# A nanobody against a bacterial fibrillin-domain protein

A phenylalanine on one of the target's loops marks this site, with aromatic side chains from the nanobody's framework and CDR3 gathered around it. The target is a bacterial plastid lipid-associated protein/fibrillin conserved domain-containing protein. All structures and outcomes here are computed, not measured.

Target sequence: MIDSKKALLLEMITGKNRGLLATPGDKAAILSALTQLEEFNPNPRPLEVPQLLEGNWRLLYTSSDELLGIGRFPLLELGQIYQCIRVADRKVYNIAEVQSLPLLEGLVSVAAEFEPVSEKRVNVKFNRFIIGSQRFIGYQSPNSLISDIEKGKKFIAIDFSLQARDQKGWLDITYLDEDLRIGRGNVGSVFVLTKVI

Starting nanobody: QVQLQESGGGLVQAGGSLRLSCAASGSISNIVMTGWYRQAPGKEREFVAAIFGNGNINYADSVKGRFTISRDNAKNTVYLQMNSLKPEDTAVYYCAVFAVRAFIAVYWGQGTQVTVSS

Co-folded model of the target and the binder:
């Protein structure tokens, strides 16, 4: 049953802090569980169901040691990590909330365009990088940040354009339902995300 | 998998100079920042200097005017020139690279020891 496989996966990733606290045994078990769930993907052509892709997605788990490397800075705690998809515009906004002790709040964000290249694969071209304090950026929510980016706001932050030429990043969407998405990037990194408001 | 390697550390007398290098073992595309951090015994790792993809440079107040970060694009190497060294600069120095891939990727070097004797 798909619901029991989802529940098992979610139980295995609970308490692992997006993978920061996952042992090699945990990672192997999680990979096995998500692979079984992918066999029951109700939307094997996810790019044909934009209403399910659209919205804000929160990271539950990744096998990417490089993404988790943000959380290994001293005195920094990795907060919520979002990937926000705007399908009509073919845009993606990656947002990582970072907390610095005591009570300093930071933000890292990357804006991108995506291009479908198959029924499940997208190429991703990153075009803007933002890092700074949540206070000086005026960050309140993923949606408010995205609205500010779309309006052309220049932030009181490190904020600069990236060249999209020669970028070769891609992601397969290997599971999609109403509230859960699994993606696999080049070289095998996996991402498990839940839809939020 | 890309690894970072620091070099150029060592023992130096107060007032002396050292130049640290940070080189990657392979190509990292979409680098948005390369930075230097340091950790003294019994202390937390602290920021030293960073150079961003747009060319902006930031320094910690404690090293402004004494340290210079630079980049050699031909060699894919970032340098930290450390002048007027003080005993309080004694630490393990780490480089870090932030890059954009499927999301954000952070790479750390293993560190190089800098010891400044009085």
């Amino acid at each position: 049953m798909i619901d029991s496989k989802k529940a098992l996966l979610l139980e295995m990733i609970t308490g692992k802090n997006r993978g920061l606290l996952a042992t090699p045994g945990d990672k192997a078990a999680i990979l096995s569980a998500l692979t079984q769930l992918e066999e029951f993907n109700p939307n094997p052509r996810p790019l044909e169901v934009p209403q399910l892709l659209e919205g804000n997605w929160r990271l539950l788990y990744t096998s990417s040691d490089e993404l988790l490397g943000i959380g290994r800075f001293p005195l920094l705690e990795l907060g919520q990590i979002y990937q926000c998809i705007r399908v009509a515009d073919r845009k993606v906004y990656n947002i990582a909330e970072v907390q610095s002790l005591p009570l300093l709040e930071g933000l890292v964000s990357v804006a991108a365009e995506f291009e479908p290249v198959s029924e499940k694969r997208v190429n991703v071209k990153f075009n803007r990088f933002i890092i700074g304090s949540q206070r000086f950026i005026g960050y309140q929510s993923p949606n408010s940040l995205i609205s500010d980016i779309e309006k052309g706001k220049k932030f009181i932050a490190i904020d600069f354009s990236l060249q999209a030429r020669d970028q070769k990043g891609w992601l397969d969407i290997t599971y999609l339902d109403e509230d859960l998405r699994i993606g696999r990037g080049n070289v095998g990194s996996v991402f498990v995300l839940t839809k939020v408001i | 998998q890309v690894q970072l390697q620091e070099s150029g550390g060592g023992l130096v007398q107060a007032g002396g100079s050292l130049r640290l290098s940070c080189a990657a073992s392979g190509s990292i595309s979409n680098i948005v920042m390369t930075g230097w951090y340091r950790q003294a015994p019994g202390k937390e790792r602290e920021f030293v200097a960073a150079i961003f993809g747009n060319g902006n440079i930031n320094y910690a107040d404690s090293v402004k005017g004494r340290f210079t970060i630079s980049r050699d694009n031909a060699k894919n190497t970032v340098y930290l020139q450390m002048n007027s060294l003080k005993p309080e600069d004694t630490a393990v120095y780490y480089c870090a690279v932030f890059a954009v891939r499927a999301f954000i990727a952070v790479y750390w070097g293993q560190g190089t020891q800098v010891t400044v004797s009085s």

Numbering runs sequentially along each chain, without an antibody scheme. That phenylalanine is target F73. Changes are always in the binder, and each mutant is compared with the working design, the best so far.

## The CDR3 tip

The first mutant changes A to P at position 102, F to W at 103 and A to P at 105. The predicted effect is unfavorable for binding. Binder F103 rests against target L67, I81 and N94; tryptophan leaves N94 but reaches further residues, including Q83, F191 and L193. Binder P102 exchanges contact with target F191 for a backbone hydrogen bond to N94, while binder P105 stays against target E66. Neighboring binder I104 loses target I70, so the larger ring or the rigid prolines may shift the loop.

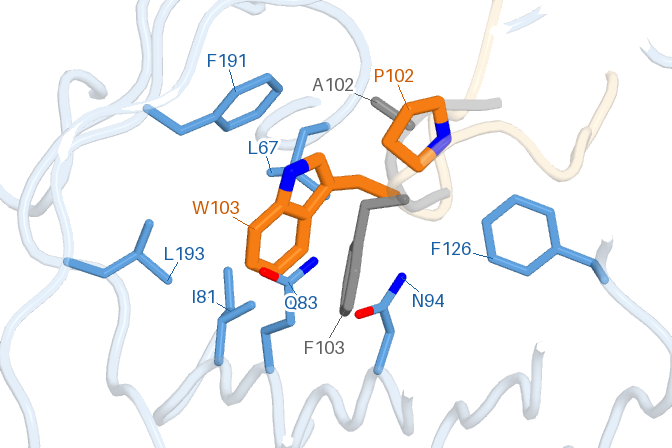
F to W at 103 and A to P at 102 near target L67, I81, N94 and F191, with old side chains gray, new ones orange and target residues blue. Dashes in these pictures mark polar contacts in a single prediction; the text follows the consensus of the predictions, so the two can differ.

Changing V to F at position 32, F to G at 103 and I to V at 104 is classed as strongly affinity-reducing in the prediction. No reliable bound arrangement emerges. In the working design, V32 lies against target F129, F160 and L162, and binder I104 against target I70, V108 and V110. Glycine removes the ring at 103 and valine shortens its neighbor, plausibly leaving hydrophobic space unfilled, while phenylalanine may crowd CDR1.

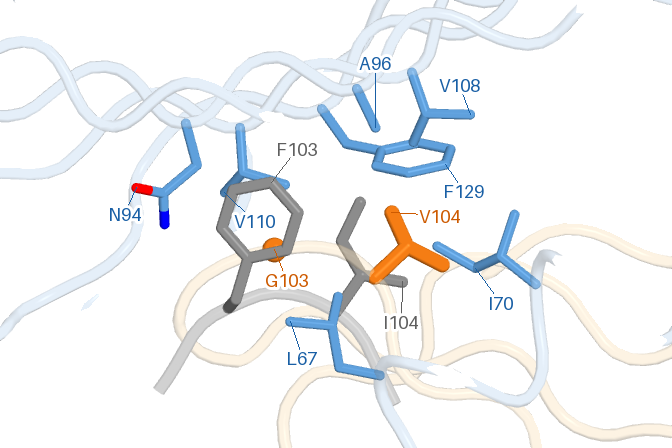
F to G at 103 and I to V at 104, laid onto the earlier pose near target L67, I70, V108 and V110.

## CDR1 and CDR2

With N to T at position 30, F to Y at 52 and N to M at 54, predicted target engagement is reduced. Binder T30 only grazes target Q167, which the asparagine rests against. Binder Y52 keeps target I158 and F160 and adds F129, and binder M54 stays on target F160. The weaker CDR1 contact or a hydroxyl in a nonpolar patch could be responsible, but the contacts do not settle it.

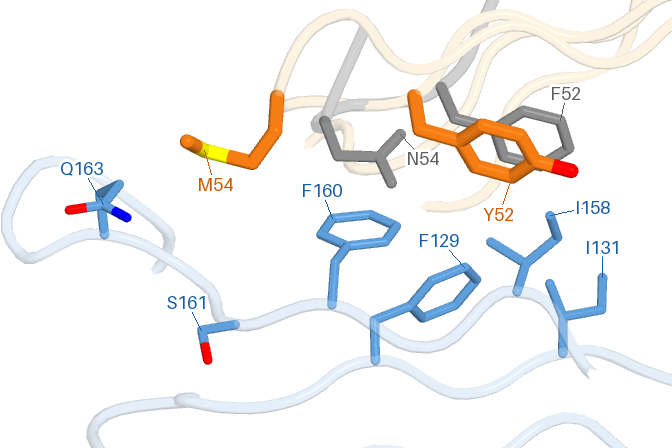
F to Y at 52 and N to M at 54 beside target F129, I158 and F160.

## CDR3 between the strands and the target's E66 loop

The binder bearing R to G at position 101, F to R at 103 and Y to T at 107 is predicted to engage far less tightly than the working design. It cannot be placed with confidence. Binder R101 only brushes target F126 and V187, whereas binder Y107 leans on target E66. A likely cost is putting a charge where the ring at 103 meets target L67 and I81, though glycine may also loosen the loop.

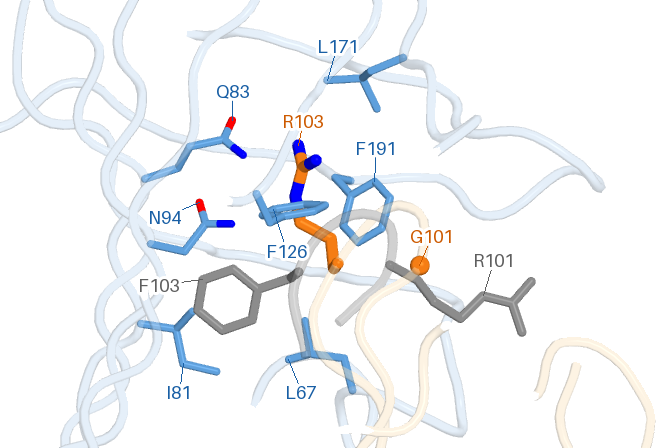
F to R at 103 and R to G at 101, overlaid on the earlier pose with target L67, I81, N94 and F126.

Next come G to R at position 53, F to R at 103 and A to L at 105. The predicted call is that they greatly reduce binding, again with no dependable pose. Binder G53 scarcely reaches target F160, and binder A105 sits against target E66. Arginine at 103 is common to this mutant and the previous one, which suggests, without isolating it, that its hydrophobic surroundings tolerate charge poorly.

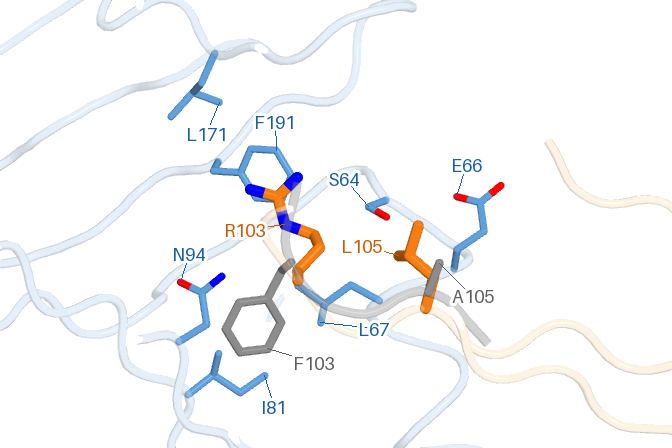
F to R at 103 and A to L at 105, laid onto the earlier pose beside target E66, L67, I81 and F191.

For V to P at position 100, V to A at 106 and Y to V at 107, the model gives improved binding. All three enter the working design. Each keeps its partners: position 100 lies on target V110 and F126, 106 on target G69 and I70 with a backbone-to-backbone hydrogen bond to E66, and 107 on E66.

The differences appear elsewhere. Binder V2 and A102 gain backbone hydrogen bonds to target E66 and Q83, respectively. Binder F103 trades target N94 for L193, and binder N30 eases away from target Q167. Proline may hold CDR3 in a suitable shape, although the smaller side chains could contribute too.

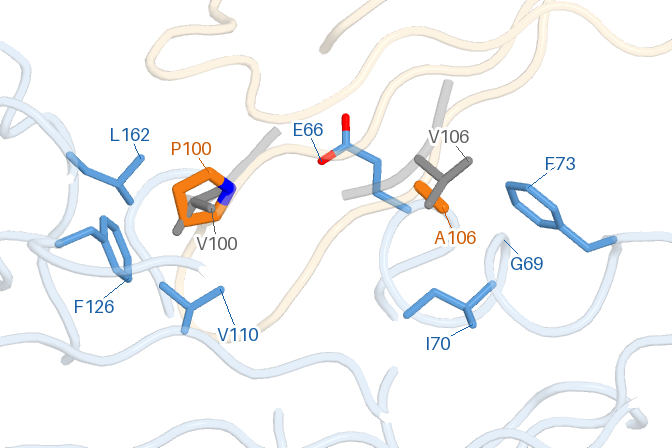
V to A at 106 and V to P at 100 with target E66, G69, I70, V110 and F126.

Changing G to L at position 53, R to D at 101 and A to L at 105 has a favorable predicted effect on binding, and all three are carried forward. Binder L53 now rests on target F160, and binder L105 adds target L67 to its E66 contact. By this stage binder R101 has a salt bridge to target E66; aspartate gives that up and hydrogen-bonds to target N186. Added nonpolar burial and the new bond plausibly outweigh the losses, which include binder V2's hydrogen bond, and the approach of binder R45 to the like-charged target R72.

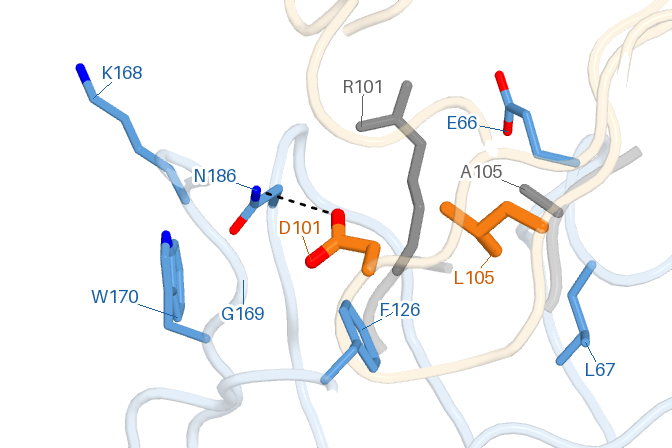
R to D at 101 and A to L at 105 near target E66, L67 and N186.

The mutant with L to M at position 53, N to L at 56 and I to R at 104 is predicted to be strongly affinity-reducing. Its placement on the target is uncertain. Binder L53 touches target F160, and binder N56 hardly meets target I158, but binder I104 is surrounded by target I70, N94, I95, V108, S109 and V110. A long, charged side chain in that largely nonpolar pocket is the likeliest problem.

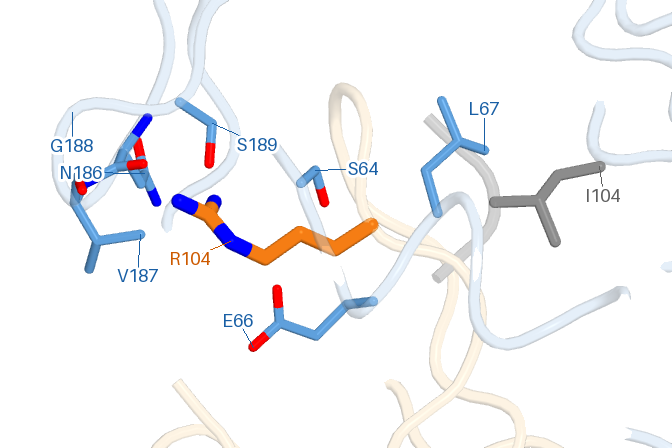
I to R at 104, overlaid on the earlier pose with target S64, E66, L67 and N186.

## CDR3 beside target N186 and W170

After changing N to D at position 54, N to Q at 56 and D to Y at 101, computed engagement is reduced relative to the working design. The CDR2 contacts hold, with 54 on target F160 and 56 just brushing I158. Binder Y101 lies against target N186 but lacks aspartate's hydrogen bond. Losing that bond may matter, as may the new charge beside target F160.

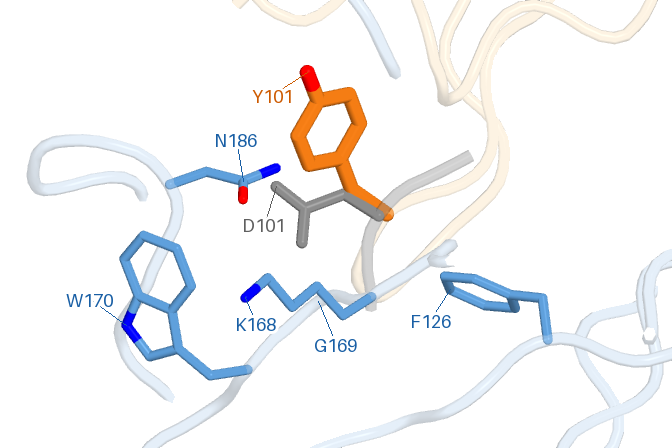
D to Y at 101 among target F126, K168, W170 and N186.

The binder bearing A to K at position 99, A to V at 102 and V to Y at 107 is expected to engage about as tightly as the working design, which stays as it is. Neither residue at 99 makes a lasting target contact. Binder V102 keeps the backbone hydrogen bonds to target Q83 and N94 and adds W170 to its L171 contact, while binder Y107 settles against target E66. These gains may be offset as binder F103 and I104 lose target L171 and I95, respectively.

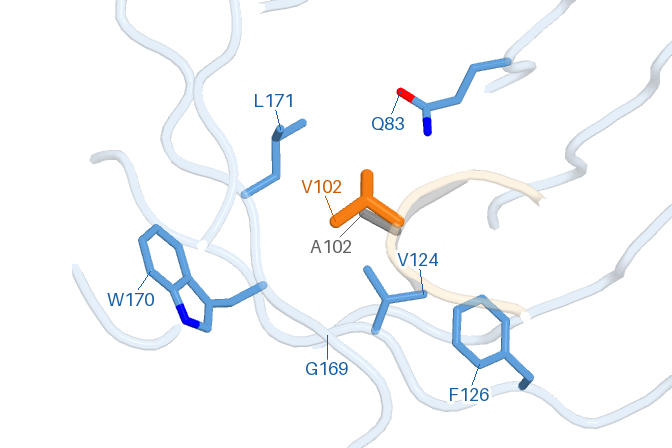
A to V at 102 beside target Q83, W170 and L171.

For N to H at position 30, D to N at 101 and V to T at 107, the predicted call is a large reduction in binding. Binder H30 gains a hydrogen bond to the backbone of target D166, and position 107 still only skims target E66. Binder N101, though similar in size to aspartate, loses the hydrogen bond to target N186. Binder M33 and Y37 also lose target F73 and P74, respectively. The carboxylate may be important, but these contacts do not fully explain so large a drop.

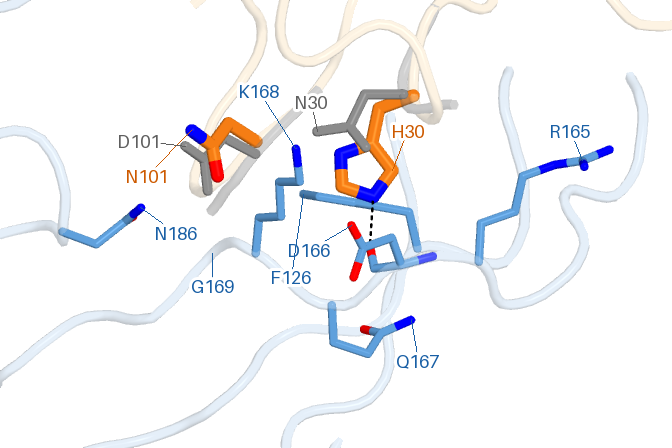
D to N at 101 and N to H at 30 with target D166, Q167 and N186.

## The pocket at target V108 and V110, and the F73 loop

The model gives impaired binding for A to Y at position 96, I to V at 104 and V to Y at 107. Binder Y96 stays on target F73, and binder Y107 makes fuller contact with target E66. Valine at 104 keeps target I70, V108 and V110 but no longer reaches N94, I95 or S109. Isoleucine's extra carbon appears to help fill this pocket, though added bulk at 96 could also cost something.

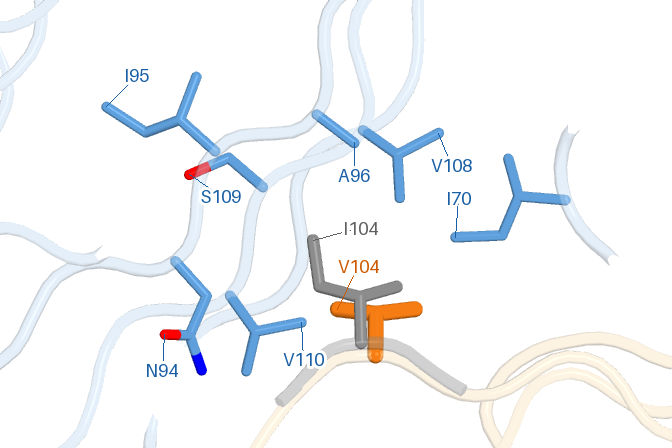
I to V at 104 among target I70, N94, I95, V108, S109 and V110.

Changing I to D at position 31, F to L at 98 and I to K at 104 has a strongly unfavorable predicted effect, and no trustworthy complex results. Binder I31 is marginal beside target R165, while binder F98 meets target F73, F129 and I131. Lysine at 104, like arginine before it, would have to shed water to enter the nonpolar pocket, making it the leading suspect.

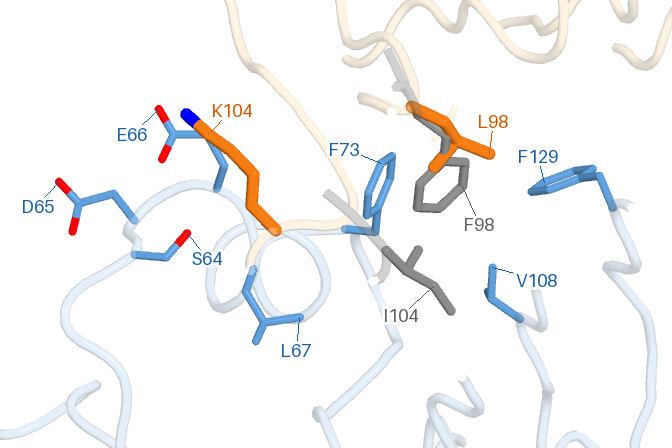
I to K at 104 and F to L at 98, laid onto the earlier pose near target E66, F73, V108 and F129.

The mutant with A to E at position 102, I to V at 104 and V to H at 107 is computed to be strongly affinity-reducing. Binder E102 hydrogen-bonds to the backbone of target N186 and touches G185 and F191, but loses the backbone bond to Q83. Binder V104 retains only target V108 and V110, and binder H107 rests on target E66. A charge beside target L171 and F191, together with an underfilled pocket, probably outweighs the new contacts.

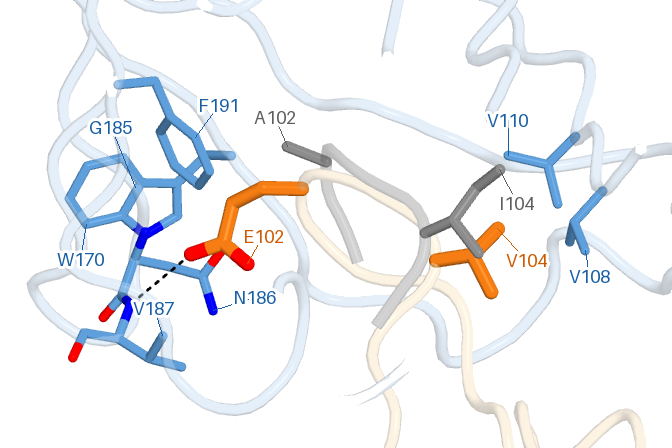
A to E at 102 and I to V at 104 with target V108, V110, N186 and F191.

## The aromatic surfaces at target F126 and F160

With L to H at position 53, N to D at 54 and D to S at 101, predicted engagement is greatly reduced. Both CDR2 residues still touch target F160, but they offer it a more polar surface, and binder F52 loses target F129 and I131. Binder S101 merely grazes target F126. Tyrosine, asparagine and serine at 101 all lose the hydrogen bond to target N186, which supports a role for aspartate, although none is tested alone.

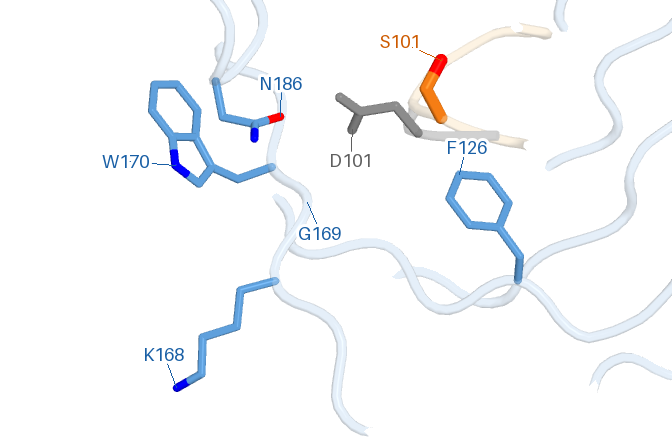
D to S at 101 near target F126, G169 and N186.

The binder bearing F to L at position 98, A to P at 102 and V to Y at 107 is predicted to engage more tightly, and becomes the working design. Binder L98 keeps target F73 while giving up F129 and I131, and binder Y107 lies against target E66. Binder P102 loses the backbone bond to target Q83, keeps that to N94, and spreads over V124, F126 and W170 as well as L171.

That hydrophobic fit is a plausible source of the gain. Proline at 102 also appears in the unfavorable first mutant, with different neighbors and without these packing contacts, so any benefit may depend on the rest of the loop.

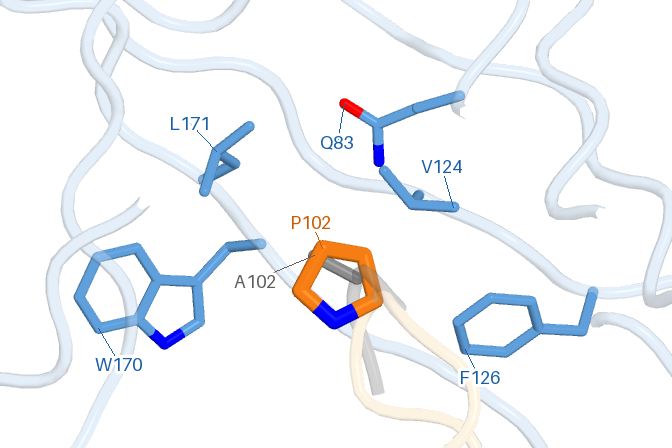
A to P at 102 beside target V124, F126, W170 and L171.

For V to R at position 32, F to L at 52 and L to Q at 53, the predicted call is greatly reduced binding. No convincing pose is found. Binder V32 sits on target F129 and L162, binder F52 spans target F129, I131, I158 and F160, and binder L53 also covers target F160. Introducing a charge, removing a ring and adding an amide probably spoil the match to this greasy surface.

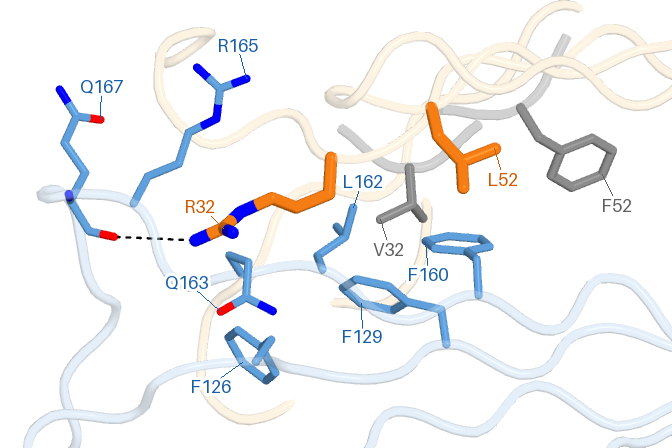
V to R at 32 and F to L at 52, overlaid on the earlier pose with target F129, F160 and L162.

## The whole interface

The best design overall carries L53, L98, P100, D101, P102, L105 and A106, with position 107 back at its original tyrosine. It is predicted to be far better than the start, and its interface is modelled with confidence.

Final nanobody: QVQLQESGGGLVQAGGSLRLSCAASGSISNIVMTGWYRQAPGKEREFVAAIFLNGNINYADSVKGRFTISRDNAKNTVYLQMNSLKPEDTAVYYCAVLAPDPFILAYWGQGTQVTVSS

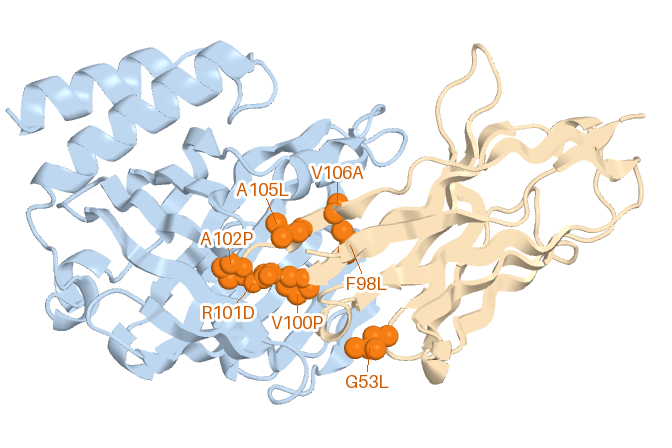
The whole final complex, with the target pale blue, the binder pale orange and side chains that differ from the start as orange spheres.

The predictions favor a hydrophobic CDR3 tip: phenylalanine at 103 against target L67, F191 and L193, and isoleucine at 104 filling the pocket at target V108 and V110. Around these, they favor prolines at 100 and 102 near target F126, aspartate at 101 bonding to target N186, and leucine at 105 on target L67, with the backbone at 106 bonded to target E66. Binder V32, F52 and L53 supply nonpolar cover for the patch around target F129 and F160, while binder M33, Y37, L98 and W108 surround target F73.

The changes to avoid, by the same predictions, are positive charge or smaller side chains at 103 and 104, glutamate at 102, loss of aspartate at 101, and charged or more polar replacements at 32, 52 and 53. Because every mutant combines changes, each preference remains an inference.